# Design review: a minibinder for phosphoglycerate mutase

The target is 2,3-bisphosphoglycerate-dependent phosphoglycerate mutase from Rhizobium etli.

Target sequence: MSGTLVLVRHGQSDWNLKNLFTGWKDPDLTELGIQEANAGGAALAEYGIKFDVAYTSALVRAQHTLKLILDKVGQPDLQTIRDQALNERDYGDLSGLNKDDARAKWGEEQVHVWRRSYDVPPPGGESLRDTGARVWPYYLTEILPRVLHGEKVLVAAHGNSLRSLVMVLDKLTKEGVLALNLATGVPMVYKLHADSTVASKEVLGDMSGAH

Starting binder: MSEEEVREAIRKEVRKFIERMEEKYKGEKIFGLTLLQFAELIKKVIEQYLKIGIDEIAIEILKELLEELEKVIEKERKKR

Computed backbone of the complex, before any changes:
Amino acid sequence: MSGTLVLVRHGQSDWNLKNLFTGWKDPDLTELGIQEANAGGAALAEYGIKFDVAYTSALVRAQHTLKLILDKVGQPDLQTIRDQALNERDYGDLSGLNKDDARAKWGEEQVHVWRRSYDVPPPGGESLRDTGARVWPYYLTEILPRVLHGEKVLVAAHGNSLRSLVMVLDKLTKEGVLALNLATGVPMVYKLHADSTVASKEVLGDMSGAH
Amino acid sequence: MSEEEVREAIRKEVRKFIERMEEKYKGEKIFGLTLLQFAELIKKVIEQYLKIGIDEIAIEILKELLEELEKVIEKERKKR
């Protein structure tokens, strides 16, 4: 086996708790989000992995989750690389609205389309495909080569940015990725073959409760 | 965005990453590889993903990335 890739969705943020579309807005973790990140870090520590490098987005909730995980695995000074390519899906005009506000503004059918379609973006924002269009080049050029070189790499990012990666790794259809639940703070451990395909996947926790 | 605008956005993101990579390494090796060898490795990885039957929309994104990597490979080969 070549190397190890660990993906983790950030812990609950203030805007997740308030049921608001967040995107590129920058709220931090709730107390529960901190507990979720600490639990993910504890699970990784028990798993017995030590990382060579970590990646995260430009958004504070992912960076904070990463810091908490690294503290738990005993690597608080590990090299961390931040990049906007790993940011959450940009929700454009939906940002800051709850589901009821969005439905009042555009109607239930339109909001359903934006939430459940792979390739239909909200106004001023990204579809899941658009998010993948920036995440995949970054992954393939910056992250994957380290894994193929035998490094153990941690990525703390977001629900939709990670869905774009998992879609390829798990060979999901667009319907499968839309149905995918990624729980906050629960690590997914991938071991890759030298050809970049998945040799194994282990989920260190329960994925129920994802949104 | 129209389909063409999405494809152009993908091309722009790929070019940004390639330019950043070229600037960052400035002829230094990446994991013991030249830029040419690195681009060829990533091309091979993309070709493997295209073989294993991923979703049609993901194929399109990967094909655009592959096209831009081919340009890098051609450019690097001409430097010799």

All structures and binding effects described here are computed predictions, not measurements.

1. The I54L mutant is predicted to perform like the starting design, which remains the incumbent. In the binder's loop between helices 2 and 3, Ile54 only grazes target Val168, whereas leucine rests against it. The two side chains are equally large and similarly hydrophobic, and the closer fit brings no evident benefit.

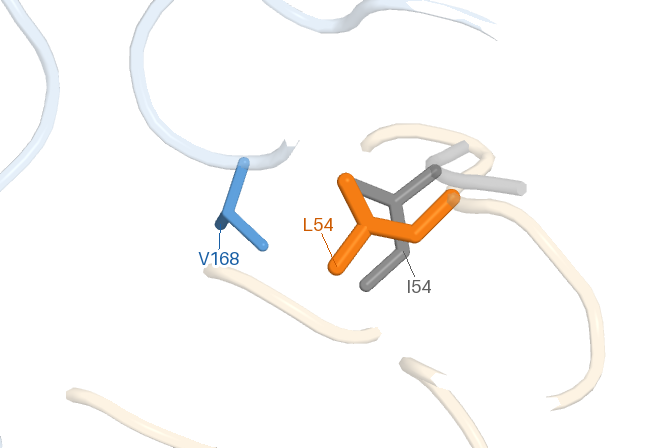
I54L beside target Val168, with the old side chain gray, the new one orange and the target residue blue. Each close-up shows one of several predicted models, with close polar atoms joined by dashes; the description keeps to bonds found in a majority of the models.

2. Modelling F31Y with V45K suggests poorer binding to the target. In the incumbent, loop residue Phe31 lies against target Pro145, Arg146 and His149, while Val45 in helix 2 meets target Leu144 and Ser196. The mutant cannot be placed reliably. A charged lysine beside a leucine is a plausible cost, but the two replacements are not separated here.

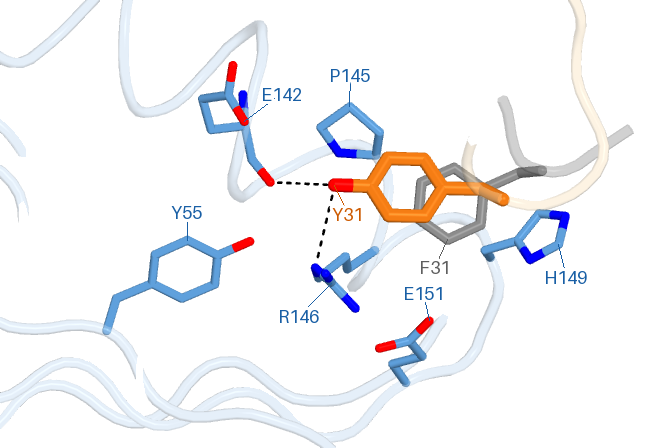
F31Y near target Pro145, Arg146 and His149.

3. Here E3K with I61K lowers predicted binding. The binder's Glu3, in helix 1, forms a salt bridge with target Arg129, and its Ile61, in helix 3, covers target Ala133. The mutant's binding mode is uncertain. One lysine could repel the arginine and the other could put charge on a nonpolar contact, so either may be responsible.

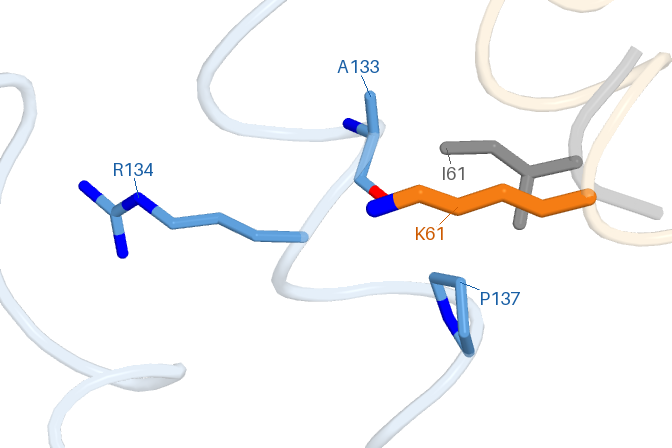
I61K near target Ala133, Arg134 and Pro137, with the old binder overlaid on the new pose.

4. Consider E3W with F38M: it does not change predicted binding. Tryptophan gives up the salt bridge and only brushes target Arg129. In binder helix 2, Phe38 touches target Thr141 and Pro145, while methionine keeps only the proline. Unless the replacements offset each other, the salt bridge appears dispensable. Neither is kept.

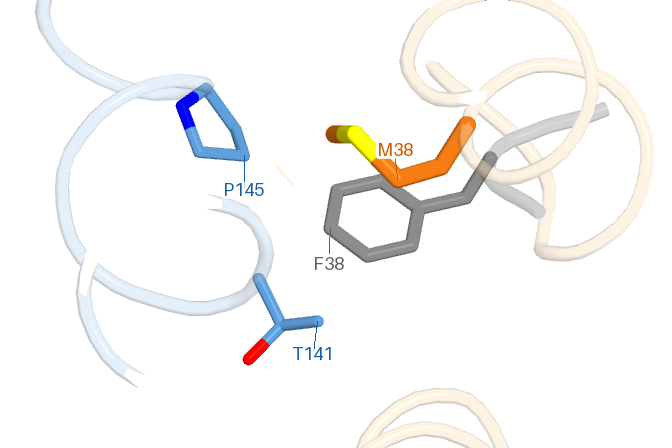
F38M beside target Thr141 and Pro145.

5. The Q48H mutant looks, in prediction, like a worse binder than the incumbent. Gln48 in binder helix 2 lies against target Asp195, and with histidine there is no dependable model of the complex. A rigid ring may suit that aspartate less well than a flexible amide, though no contacts are available to confirm this.

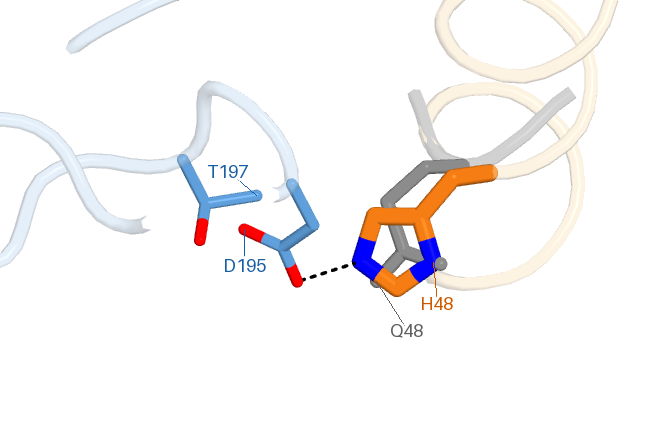
Q48H near target Asp195 and Thr197.

6. With V6D and L65W, the binder is predicted to match the incumbent, which stays. Val6 in helix 1 skims target Arg129, but aspartate finds no lasting partner despite its opposite charge. In binder helix 3, Leu65 contacts target Pro137 and Leu140; tryptophan keeps the proline and trades Leu140 for Thr141. The added bulk seems to rearrange the packing without improving it.

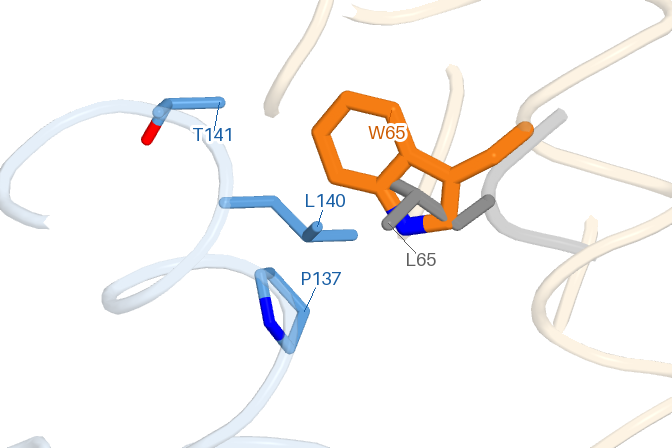
L65W beside target Pro137, Leu140 and Thr141.

7. Modelling F17Q suggests far better binding, and this mutant becomes the incumbent. Phe17 in binder helix 1 contacts target Ala85, Pro137 and Tyr138. Glutamine keeps the last two, and binder Ile61 now also reaches Pro137. These small changes hardly explain so large a gain. One inference is that a slimmer, polar side chain better suits a site bordered by target Thr141 and Glu142.

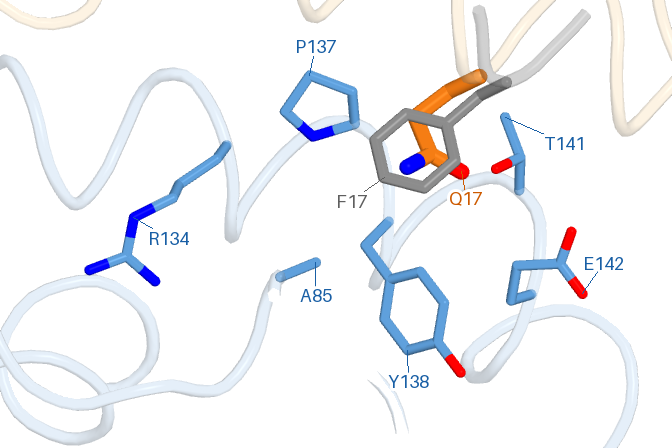
F17Q among target Ala85, Pro137, Tyr138, Thr141 and Glu142.

8. Here V45S lowers predicted binding. The binder's valine nestles against target Leu144 and Ser196, whereas serine hydrogen-bonds to Ser196 and loses the leucine. The new bond apparently does not repay the lost hydrophobic contact, a reading that also fits the earlier mutant carrying lysine here.

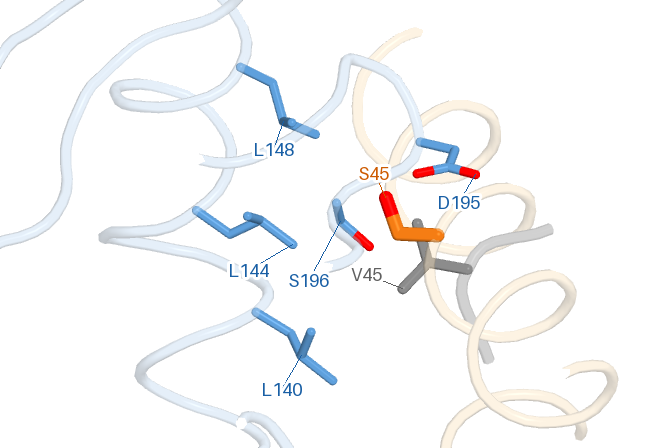
V45S near target Leu144 and Ser196.

9. Consider I42F: it is predicted to hurt binding severely. Ile42 in binder helix 2 makes only light contact with target Leu140 in the incumbent, and the mutant has no reliable placement. Light contact need not mean spare room, and the larger ring may crowd the target or the binder's own helices.

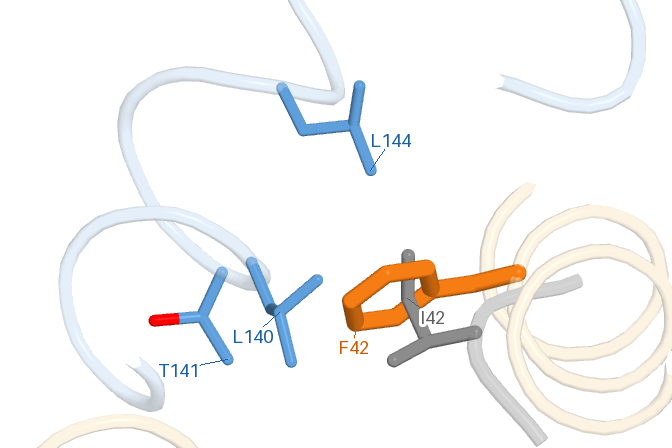
I42F near target Leu140, Thr141 and Leu144.

10. The mutant combining Q17F and I57K is modelled as a far worse binder than the incumbent. The binder shifts, and its restored Phe17 meets target Thr141 instead of Pro137 and Tyr138. In binder helix 3, Ile57 touches target Tyr118 and Arg129; lysine keeps only the like-charged arginine. Salt bridges to target Asp83 and Glu142 also disappear. Undoing F17Q probably contributes, so the lysine's share is unknown.

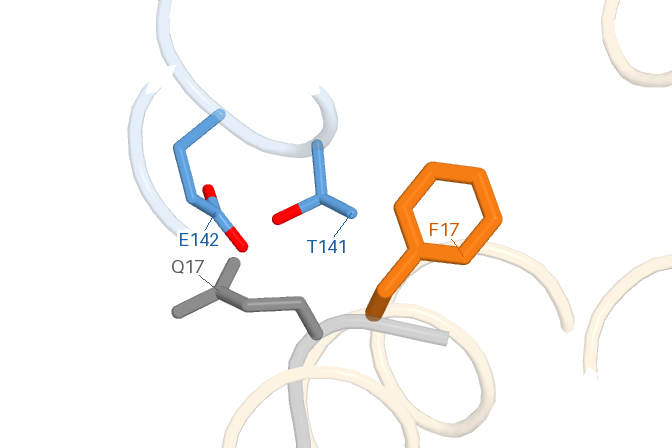
Q17F near target Thr141 and Glu142, with the old binder overlaid on the new pose.

11. With Q17S and D55W, the binder is expected to perform like the incumbent, and neither replacement is kept. Serine holds target Pro137 but loses Tyr138, which binder Arg20 picks up along with a salt bridge to target Glu142. The binder's loop residue Asp55 contacts target Met167 and Lys174, hydrogen-bonding to the latter's backbone; tryptophan exchanges these for target Val168. The gains may balance the losses.

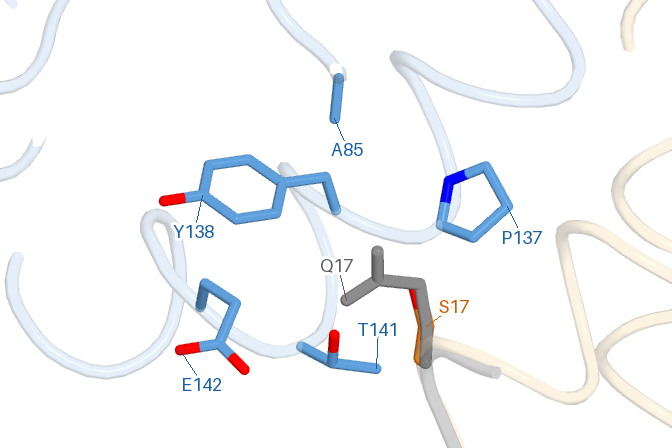
Q17S near target Pro137, Tyr138 and Glu142.

12. Modelling I57F suggests unchanged binding, so the incumbent stands. Phenylalanine keeps isoleucine's contact with target Tyr118, adds a backbone hydrogen bond to it, and swaps target Arg129 for Lys174. Binder Asp55 meanwhile loses its packing against that lysine, so the ring may mostly redistribute contacts.

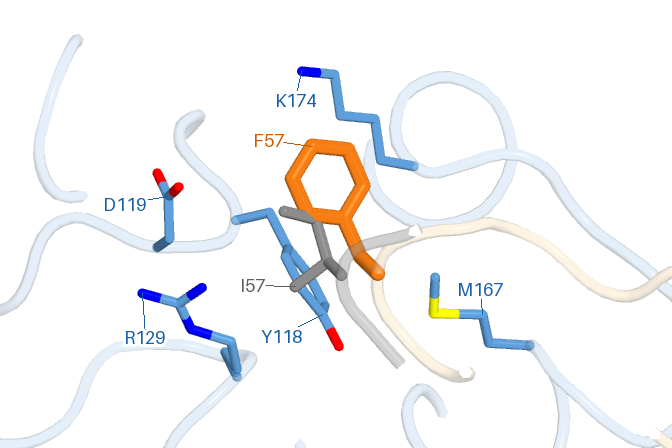
I57F among target Tyr118, Arg129 and Lys174.

13. Here F31G sharply lowers predicted binding. The incumbent's Phe31 rests against target Arg146 and His149, while glycine makes no persistent contact. Removing the ring takes away a broad packing surface, and glycine may also loosen the binder's loop between helices 1 and 2.

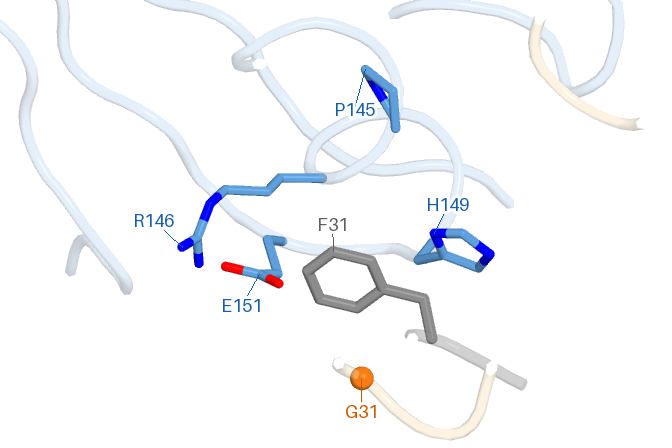
F31G near target Pro145, Arg146 and His149.

14. Consider I57A with L62F: the pair greatly helps predicted binding and gives the new incumbent. Both sit in binder helix 3. Alanine retains target Tyr118 and trades Arg129 for Lys174. Where Leu62 scarcely reaches target Trp136 and Leu140, phenylalanine settles against both and against Val168. Fuller coverage of this hydrophobic patch is a plausible explanation, but neither replacement is tested alone.

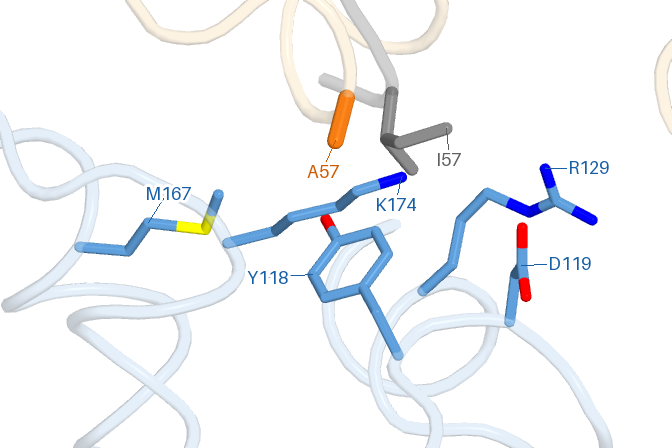
I57A among target Tyr118, Arg129 and Lys174.

15. The mutant combining F38H and A57Q looks neither better nor worse than the incumbent in prediction, and is not kept. Histidine preserves the phenylalanine's contacts with target Thr141 and Pro145, and glutamine preserves the alanine's with target Tyr118 and Lys174. Both binder positions seem to accept a more polar side chain that covers the same ground.

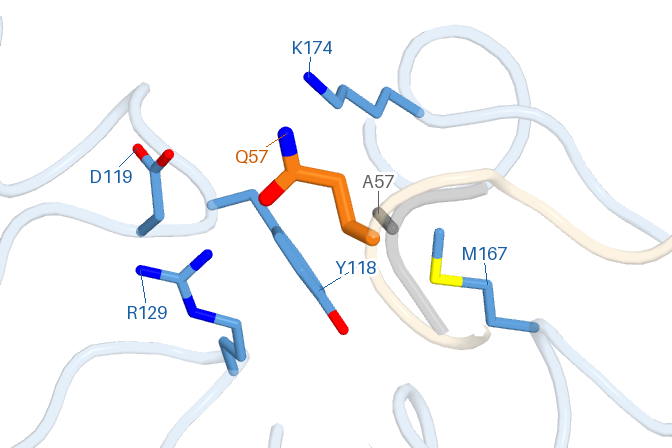
A57Q near target Tyr118 and Lys174.

16. With A57Y, the binder is predicted to perform like the incumbent. Tyrosine keeps target Tyr118 and Lys174, hydrogen-bonds to the lysine, and reaches Asp119 and Arg129, while binder Gln48 loses its hold on target Asp195. Extra contacts at binder position 57 again bring no net gain, and alanine stays.

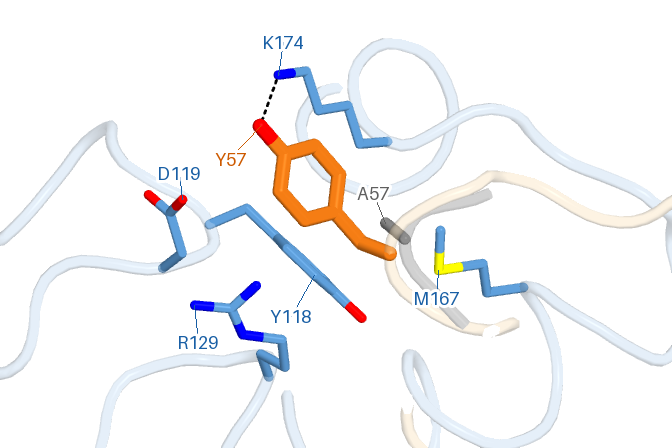
A57Y among target Tyr118, Asp119, Arg129 and Lys174.

17. Modelling I10L with F31Y suggests unchanged binding, and neither is carried forward. In binder helix 1, leucine touches target Arg129 where isoleucine touches Ala133. Tyrosine keeps the ring contacts with target Pro145, Arg146 and His149 and adds a hydrogen bond to Arg146. Its tolerance here points toward V45K as the liability in mutant 2, although the background differs.

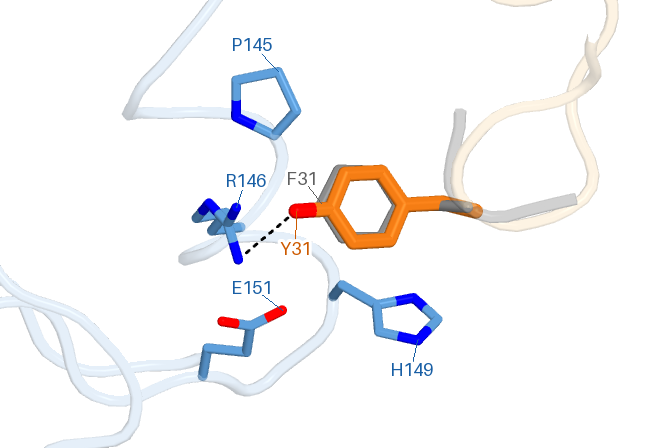
F31Y beside target Pro145, Arg146, His149 and Glu151.

18. Here A9R with L41F raises predicted binding, and the mutant becomes the incumbent. Neither Ala9 in binder helix 1 nor Leu41 in helix 2 has a stable target contact. Arginine reaches target Pro121, hydrogen-bonds to the Gly125 backbone and forms a salt bridge with Asp130, while phenylalanine meets target Leu148. Both appear to widen the interface with matching chemistry, but their separate contributions are unknown.

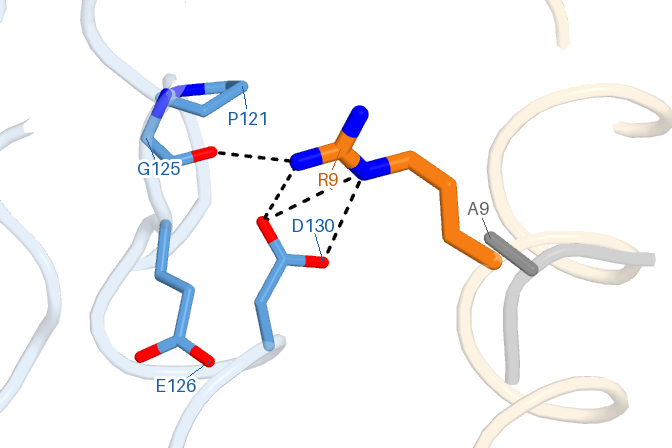
A9R near target Pro121, Gly125 and Asp130.

The best design overall is mutant 18, which carries A9R, F17Q, L41F, I57A and L62F. It is predicted to bind far better than the start, with a confidently modelled interface.

Final binder: MSEEEVRERIRKEVRKQIERMEEKYKGEKIFGLTLLQFAEFIKKVIEQYLKIGIDEAAIEIFKELLEELEKVIEKERKKR

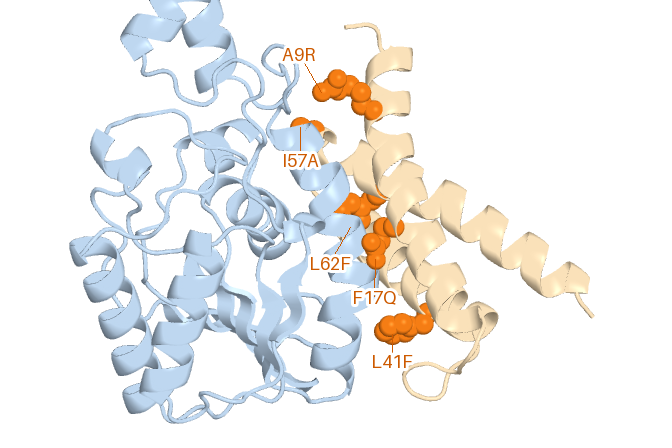
The final complex, with the target pale blue, the binder pale orange and side chains that differ from the start as orange spheres.

The predictions favor a binder that covers the target's hydrophobic surface with well-sized nonpolar side chains: Phe62 and Tyr49 against target Trp136 and Val168, Ile42 and Ile46 against target Leu140, Val45 against target Leu144, and Phe41 against target Leu148. They also favor an aromatic ring, phenylalanine or tyrosine, at binder position 31 beside target Arg146.

Around that surface they favor polar partners. Binder Gln17 is the clearest single gain, and in the final model it hydrogen-bonds to target Thr141 and Glu142. Binder Arg9, Arg20 and Lys24 pair with target Asp130, Asp83 and Glu142, respectively. The support for Arg9, Phe41 and Phe62 comes only from paired replacements, and binder position 57 accepts uncharged side chains of many sizes.

On the binder, the predictions argue against phenylalanine at 17 or 42, glycine at 31, a polar residue at 45 and histidine at 48. Lysines at 3, 45, 57 and 61 also deserve caution, though each appears only in a double mutant.